Mutating an antibody Fv against a Microbacterium DUF2188 domain-containing protein

The target was a DUF2188 domain-containing protein from Microbacterium, with the sequence: MNITWKQADHDVYVATRDGEYAGFVAVDGASHVLHDRHSRRLGSYPSLSAARSALESFGAPASASAHRPRRSARSRRRPSTARSR

The starting Fv, numbered sequentially along each chain: VH: DVQLQESGPSLVKPSQTLSLTCSVTGDSVTRIISSWIRKFPGNRLEYMGYVNFFGEAEYNPSLKSRISITRDTSKNQYYLDLNSVTTEDTATYYCANTLRGYWGQGTLVTVSA VL: DIVLTQSPATLSVTPGNSVSLSCRASQSVSENLHWYQQKSHESPRLLIKYADESVSGIPSRFRGRGRGTRFRLSINSVETEDFGMYFCQQVYDGAWTFGGGTKLEIK

Here is the predicted structure of the unmutated complex.
Amino acid sequence: MNITWKQADHDVYVATRDGEYAGFVAVDGASHVLHDRHSRRLGSYPSLSAARSALESFGAPASASAHRPRRSARSRRRPSTARSR
Amino acid sequence: DVQLQESGPSLVKPSQTLSLTCSVTGDSVTRIISSWIRKFPGNRLEYMGYVNFFGEAEYNPSLKSRISITRDTSKNQYYLDLNSVTTEDTATYYCANTLRGYWGQGTLVTVSA
Amino acid sequence: DIVLTQSPATLSVTPGNSVSLSCRASQSVSENLHWYQQKSHESPRLLIKYADESVSGIPSRFRGRGRGTRFRLSINSVETEDFGMYFCQQVYDGAWTFGGGTKLEIK
Repeated sequence: MNITWKQADHDVYVATRDGEYAGFVAVDGASHVLHDRHSRRLGSYPSLSAARSALESFGAPASASAHRPRRSARSRRRPSTARSR
Repeated sequence: DVQLQESGPSLVKPSQTLSLTCSVTGDSVTRIISSWIRKFPGNRLEYMGYVNFFGEAEYNPSLKSRISITRDTSKNQYYLDLNSVTTEDTATYYCANTLRGYWGQGTLVTVSA
Repeated sequence: DIVLTQSPATLSVTPGNSVSLSCRASQSVSENLHWYQQKSHESPRLLIKYADESVSGIPSRFRGRGRGTRFRLSINSVETEDFGMYFCQQVYDGAWTFGGGTKLEIK
């Protein structure tokens, strides 16, 4: 994965992953608010570096990472009525 | 001092394409998320879509088959095209930067035979 | 589509009193919800973004809270310029649906 960052405004940093828009960080004082490519808020971080690292984690290919954030644990444990009955 | 101004026809016939322009001053269209929103009679708001920092659009799924949002960075403008309009498309149309909260004044477009 | 239900439809208040406006989503939108004000003959104005995030230039008497399906906008010590329409908007799915609005009017 290759994430490139560009400053779009004095308080906005925009990310691309492999040439495609991947999200942005909006800075408000010490708060660095990360958004995905659909403008959803992903989290707030104490530094630009922390926000950038977090985007790399959210953007990691599913097959390349088994250590997903705690929220995705619910989707991993699908209610399993066994897939074949 | 960022300003957004809608321009285009106030009357469009059914089945035609509604085309509107948003002119941006005081900032660059490459530095904002450029949105279109409309308000129907009866005060119902509908988000239509936006174009992102790189000129890529995302649309309300209900409009996806007939909407296009584009921009021209050299003119510092972005555009709405809504195809195959009906009288149900009569509304006040706003261009907006919803990240920063700037809105144009709005323009009433009536779709009538 | 995600439906946002705002209540009450109309809220009458004497200036100086505090109010709370409700927005309920038909499914979770996490914190992806904005609040707007629209006064007569004016364009909408963004008040609160992402449920609770302040917006530059908005008075501190406006505060948002909530997560998931239940959201509230509070206005402490309502001022005469606060009367008008208030809308919530979800920005979780691609429809980015607005609620039907609450009219805040003088009692």

Plausible as they may be, the structures and binding effects described here are predictions, not measurements.

1. The first variant carried R31K in CDR-H1, where VH Arg31 rested against target Ala8. With this mutation the predicted interaction was essentially undisturbed, and the starting design remained the incumbent. The pose shifted, and the lysine lay against target Asp9. Either long, basic side chain seemed acceptable beside this acidic stretch of the target.

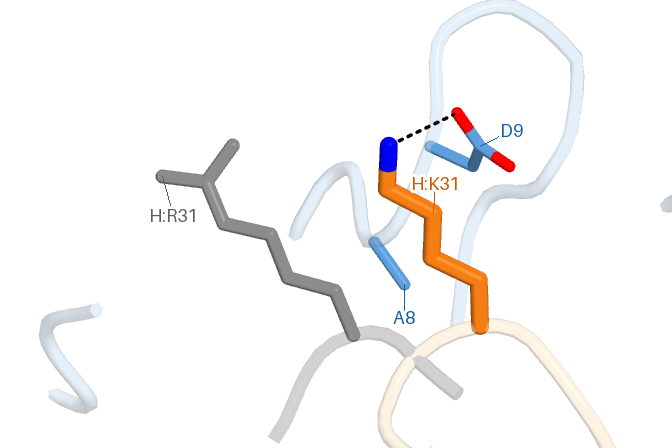
VH R31K beside target Ala8 and Asp9, with the old side chain in gray, the new one in orange and target residues in blue. Only one of the repeated predictions is pictured each time, with dashes for its possible hydrogen bonds; the discussion ignores those that don't recur across predictions.

2. VH R100K was combined with VL Y50K. In CDR-H3, Arg100 formed salt bridges with target Asp9 and Asp11, while in CDR-L2, Tyr50 lay against target His35, Arg40 and Arg41 and hydrogen-bonded to the Ser39 backbone. The pair appeared detrimental to predicted binding and was dropped. No reliable pose emerged. Lysine lacks the forked guanidinium that engages carboxylates so well, and at VL 50 it would bring positive charge to an already basic loop, so either change could have been responsible.

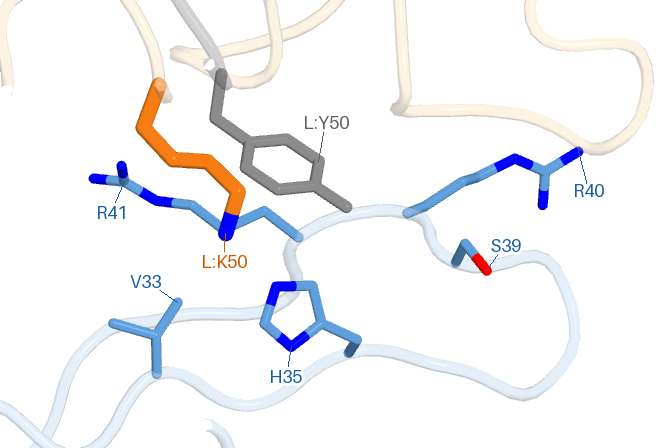
VL Y50K, overlaid on the earlier pose, near target His35, Ser39, Arg40 and Arg41.

3. Next came VH E58R with VH R100H. Glu58, in CDR-H2, hydrogen-bonded to target His38, and Arg100 paired with the target's Asp9 and Asp11. One would expect this variant to bind more weakly than the incumbent, which was kept. The complex could not be modelled with confidence. An arginine near target Arg37 might be repelled, and a short, mostly neutral histidine would be a poor partner for aspartates, but the two effects were not separated.

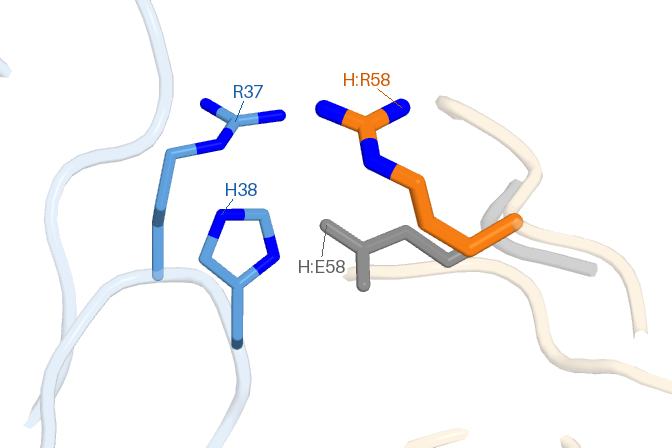
VH E58R, overlaid on the earlier pose, near target Arg37 and His38.

4. VL E53D shortened a CDR-L2 glutamate that formed a salt bridge with target Arg41. It had no appreciable effect on predicted binding and was not adopted. The aspartate made the same bridge, suggesting that charge mattered more than reach against this flexible partner.

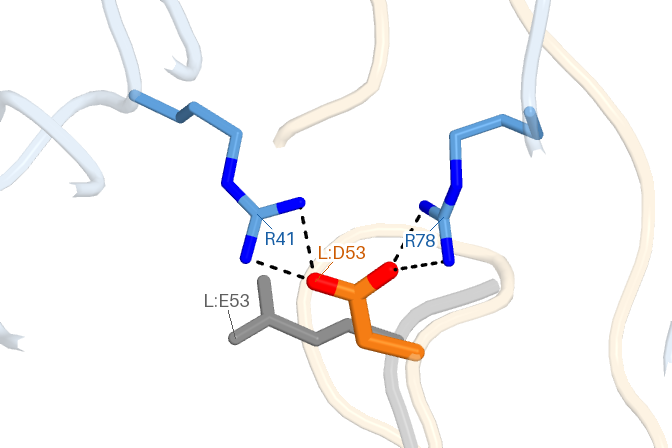
VL E53D with target Arg41 and Arg78, the old binder overlaid on the new pose.

5. VH E56W in CDR-H2 was paired with VL V91S in CDR-L3. Glu56 only grazed target Tyr21, and Val91 had equally slight contact with target His38 and Arg40. Due to these mutations, the computed interaction was undermined, and the incumbent stood. There was no trustworthy pose to inspect. The bulky indole may have been hard to accommodate, or the valine may have been supporting its own loop.

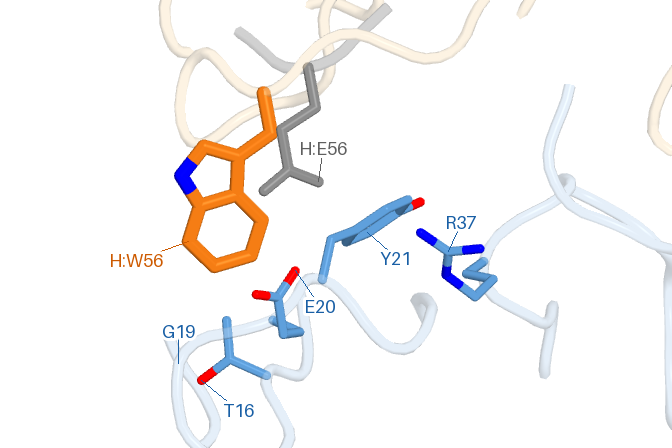
VH E56W near target Thr16, Glu20, Tyr21 and Arg37.

6. VL Y92I altered a CDR-L3 residue that lay against target Arg40 and hydrogen-bonded to it through the main chain. The mutation appeared inconsequential for predicted binding and was left behind. Isoleucine preserved both interactions, probably because a backbone bond needs no particular side chain and an aliphatic group can also cover the arginine's stem.

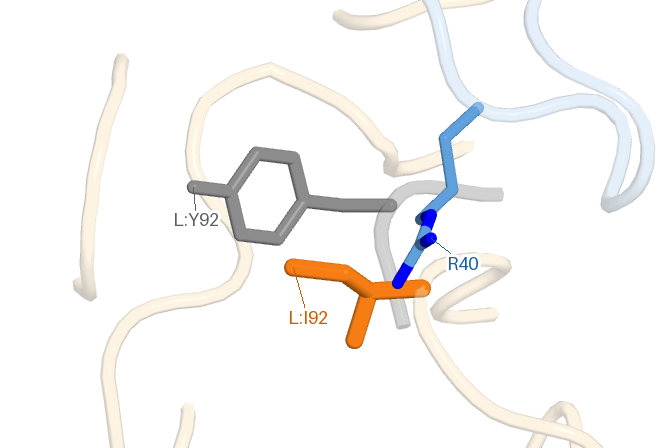
VL Y92I beside target Arg40.

7. VL W96L replaced the CDR-L3 tryptophan that sat against target Ser39. The variant would be expected to bind less tightly than the incumbent, so tryptophan stayed. No dependable pose was found. Leucine kept the hydrophobic character but not the broad, flat ring, which may have supported both the target loop and the junction of VH and VL.

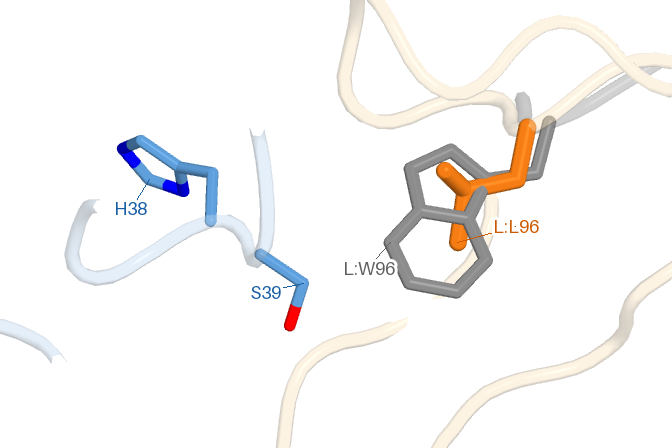
VL W96L, overlaid on the earlier pose, near target His38 and Ser39.

8. In CDR-L1, N32L was tested. VL Asn32 contacted target Arg40 and hydrogen-bonded to the Arg41 backbone. The mutation left predicted binding about where it was, and the incumbent was unchanged. In a shifted pose, the leucine leaned on target Arg41, while VL Glu31 lost its contact and salt bridge with that residue. VL Lys49 gained a bridge to target Asp28, and VH Tyr50 traded its bond to the target's Arg37 backbone for bonds to the His38 backbone and Ser39. Gains and losses apparently balanced.

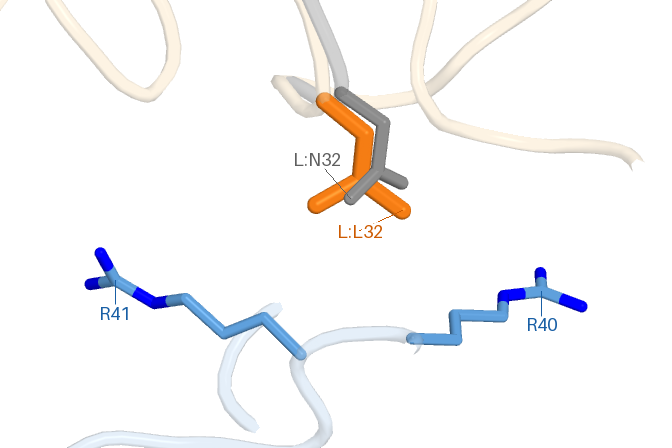
VL N32L with target Arg40 and Arg41, the old binder overlaid on the new pose.

9. VL W96E put an acid in place of the tryptophan abutting target Ser39. Owing to this change, the predicted interaction was weakened, and the variant was discarded. It too gave no credible pose. Although the target loop was basic, a carboxylate did not stand in for the ring; taken with the leucine result, this suggested a need for size or aromatic shape.

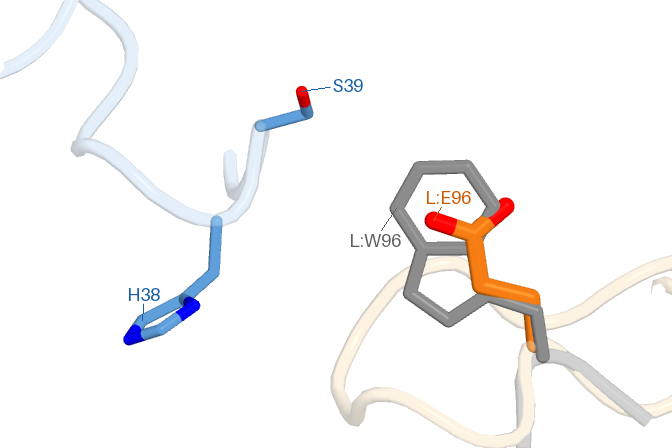
VL W96E, overlaid on the earlier pose, near target His38 and Ser39.

10. VH Y50A truncated a CDR-H2 tyrosine that hydrogen-bonded to the backbone of target Arg37. It appeared beneficial to predicted binding, and this variant became the incumbent. The alanine made no persistent contact with the target, so its own contacts did not explain the gain. Removing the ring may have let the neighbouring target loop settle more comfortably in this particular pose.

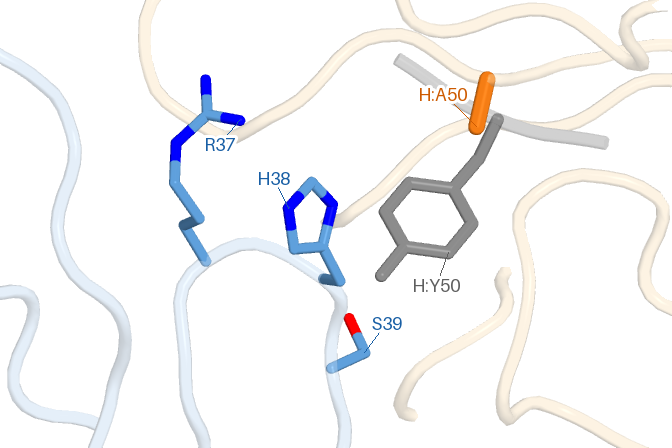
VH Y50A near target Arg37, His38 and Ser39.

11. On that background, VL N32Q lengthened the asparagine that touched target Arg40 and bonded to the Arg41 backbone. One would expect weaker binding than with the incumbent, and the mutation was set aside. Glutamine kept the backbone bond but lost the Arg40 contact as the pose moved. VL Lys49 gained a salt bridge to target Asp28, but VH Glu58 lost one to target Arg37, and VL Tyr50 parted from target His35 and the Ser39 backbone. Since leucine had been tolerated earlier without the bond, fit probably mattered more here than hydrogen bonding.

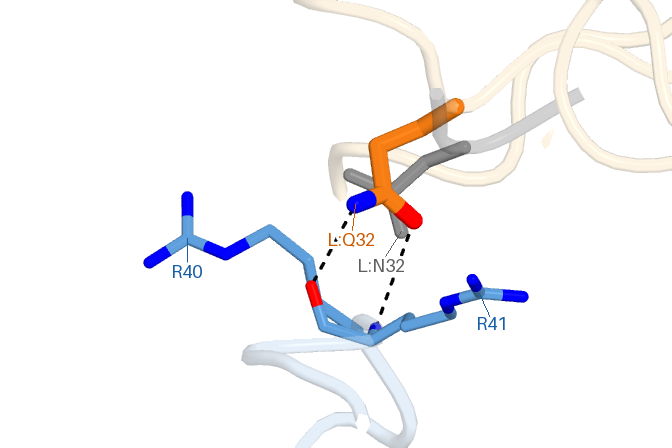
VL N32Q beside target Arg40 and Arg41.

12. Two prolines entered CDR-H2 together, VH F53P and A57P. Phe53 spread across target Ala8, Val12, Val14, Tyr21 and Phe24, whereas Ala57 had no lasting target contact. The pair improved predicted binding and was carried forward in a new incumbent. Pro53 touched only target Val12 and Phe24, and Pro57 remained clear of the target. The pose shifted so that VH Ser28 and Thr30 hydrogen-bonded to target Asp9, and VH Asp27 no longer sat near that like charge. Salt bridges from VH Arg100 to target Asp9 and from VH Glu58 to target Arg37 were lost. A stiffer loop and a better-seated CDR-H1 could account for the gain, though neither proline could be credited alone.

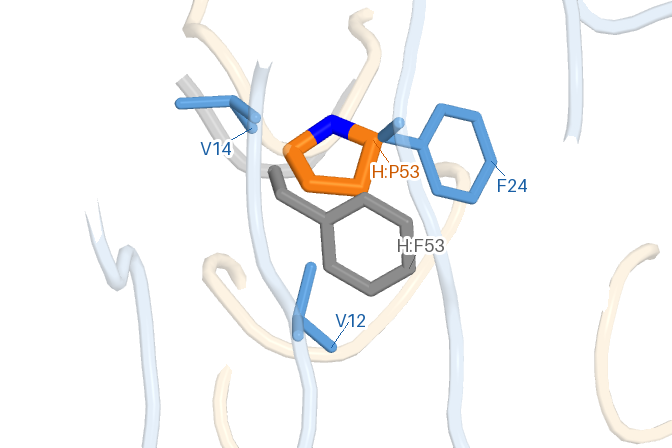
VH F53P with target Val12, Val14 and Phe24, the old binder overlaid on the new pose.

13. VH A50Y restored the original tyrosine where alanine had no stable target contact. The modelled interaction was largely undisturbed by the reversion, and alanine was retained. With another shift in pose, the tyrosine lay against target Ser39 and hydrogen-bonded to it and to the His38 backbone, while VH Glu56 lost contact with target Tyr21. Alanine's earlier advantage thus seemed to depend on the surrounding loop and pose.

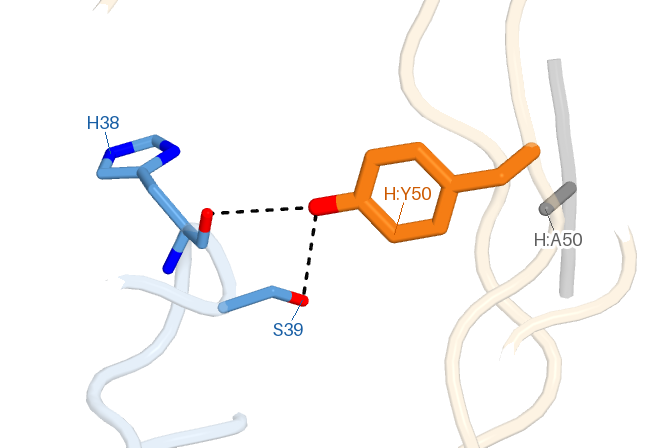
VH A50Y beside target His38 and Ser39.

14. VL V91S was now tried alone, at a valine that just brushed target Arg40. It appeared detrimental to predicted binding and was not kept. Serine made similarly marginal contact, but the pose changed and VH Arg100 lost its salt bridge to target Asp11. The effect was probably indirect, with the branched, nonpolar valine helping to position the surrounding loops.

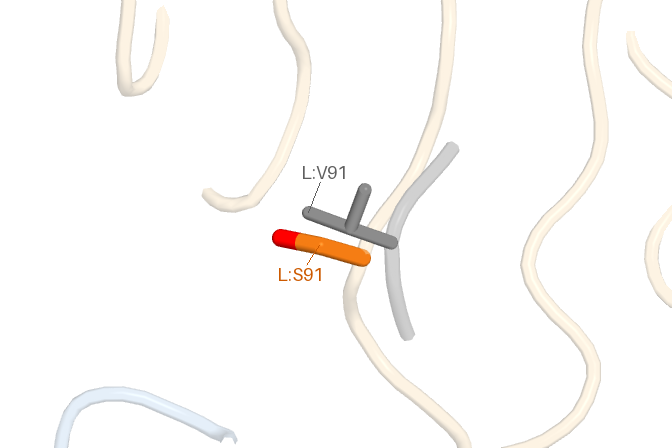
VL V91S, with the old binder overlaid on the new pose and no target residue near enough to draw.

15. VH F54Y added a hydroxyl to the CDR-H2 ring that lay over target Val14, Thr16 and Tyr21. This variant would be expected to bind more tightly than the incumbent, and it took over that role. The pose shifted, yet tyrosine touched the same residues, so the contacts gave no clear explanation. A ring with a polar tip may simply suit this partly polar strand surface.

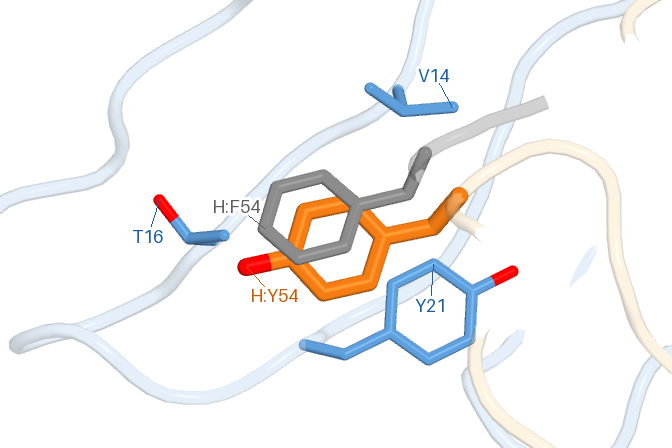
VH F54Y against target Val14, Thr16 and Tyr21.

16. VH E58Q was combined with VL D52F. Glu58 both touched and hydrogen-bonded to target His38; Asp52, in CDR-L2, by now had no consistent target contact. Together the mutations weakened predicted binding, and neither was retained. Gln58 stayed against His38 without the hydrogen bond, Phe52 found no steady partner, and the bridge from VH Arg100 to target Asp11 disappeared. Removing acids opposite a basic loop was a plausible cost, though it could not be assigned to either site.

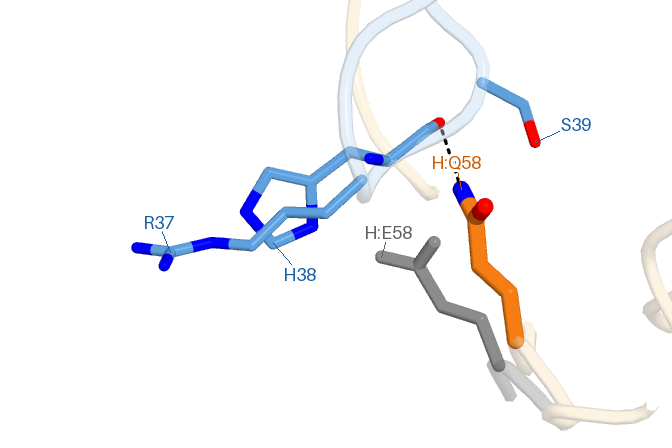
VH E58Q near target Arg37, His38 and Ser39.

17. VH E58S was paired with VL E53D, changing the glutamates that engaged target His38 and Arg41, respectively. Due to this combination, the predicted interaction was severely undermined, and the incumbent held. No convincing pose was obtained. As E53D alone had been tolerated in the starting design, suspicion fell on the short, uncharged Ser58, although the background had since changed.

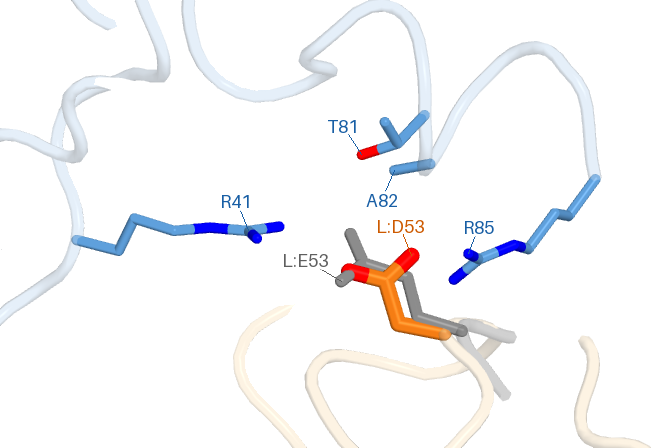
VL E53D, overlaid on the earlier pose, near target Arg41, Thr81, Ala82 and Arg85.

18. VH E56I replaced a glutamate that now rested against target Tyr21. It appeared to matter little for predicted binding and was not adopted. Isoleucine maintained the contact, suggesting that charge was unnecessary there. VH Arg31 gained a hydrogen bond to the target's His10 backbone, perhaps offsetting the loss of the bridge from VH Arg100 to target Asp11.

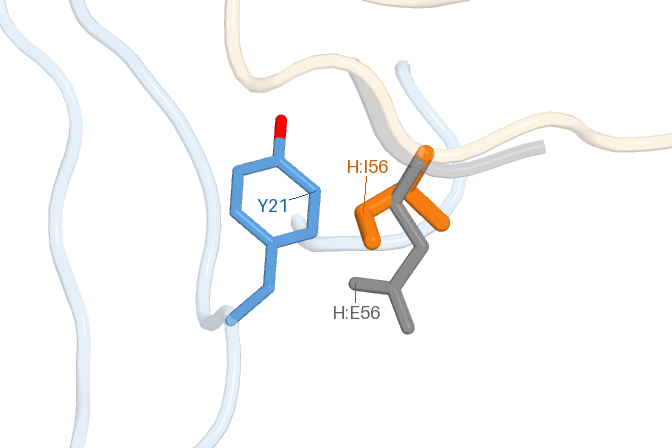
VH E56I beside target Tyr21.

The best design overall was variant 15, carrying VH Y50A, F53P, F54Y and A57P with VL unchanged. It was predicted to bind far better than the starting Fv, with moderate confidence in the modelled interface.

Its sequence: VH: DVQLQESGPSLVKPSQTLSLTCSVTGDSVTRIISSWIRKFPGNRLEYMGAVNPYGEPEYNPSLKSRISITRDTSKNQYYLDLNSVTTEDTATYYCANTLRGYWGQGTLVTVSA VL: DIVLTQSPATLSVTPGNSVSLSCRASQSVSENLHWYQQKSHESPRLLIKYADESVSGIPSRFRGRGRGTRFRLSINSVETEDFGMYFCQQVYDGAWTFGGGTKLEIK

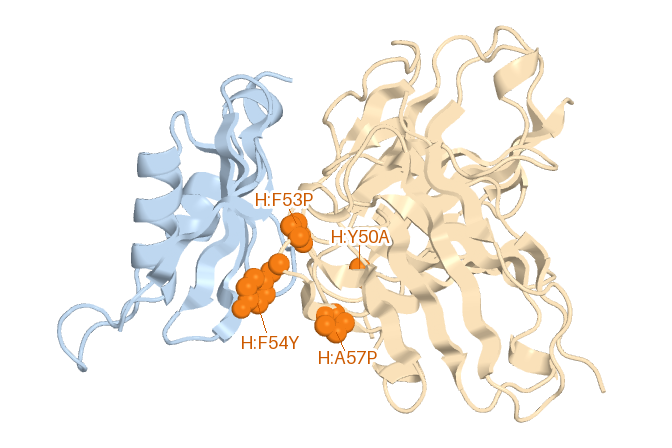
The final complex, with the target in pale blue, the binder in pale orange and side chains that differ from the start as orange spheres.

The predictions favored a binder matched to three parts of this target. At the acidic turn, small hydroxyl side chains at VH 28 and 30 bonded to target Asp9, and VH Arg31 and Arg100 paired with Asp11. On the strand face, VH Ile33 and Pro53 covered target Phe24, with Pro53 also reaching Val12, while VH Tyr54 lay over Val14, Thr16 and Tyr21, the last also flanked by VH Asn52 and Glu56. Tyrosine was preferred to phenylalanine at VH 54, and the prolines at VH 53 and 57 were favored as a pair. Along the basic loop, the models favored glutamate at VH 58 for target His38, tryptophan at VL 96 for Ser39, tyrosine or isoleucine at VL 92 for Arg40, and VL Tyr50 with an acid at VL 53 for Arg41.

The changes to avoid, on these predictions, were leucine or glutamate at VL 96, serine at VL 91 and glutamine at VL 32. Replacing VH Glu58 or Arg100, or putting lysine at VL 50, was also disfavored, though only ever tested alongside another mutation. VH 50 needed no target contact, and alanine served there at least as well as tyrosine.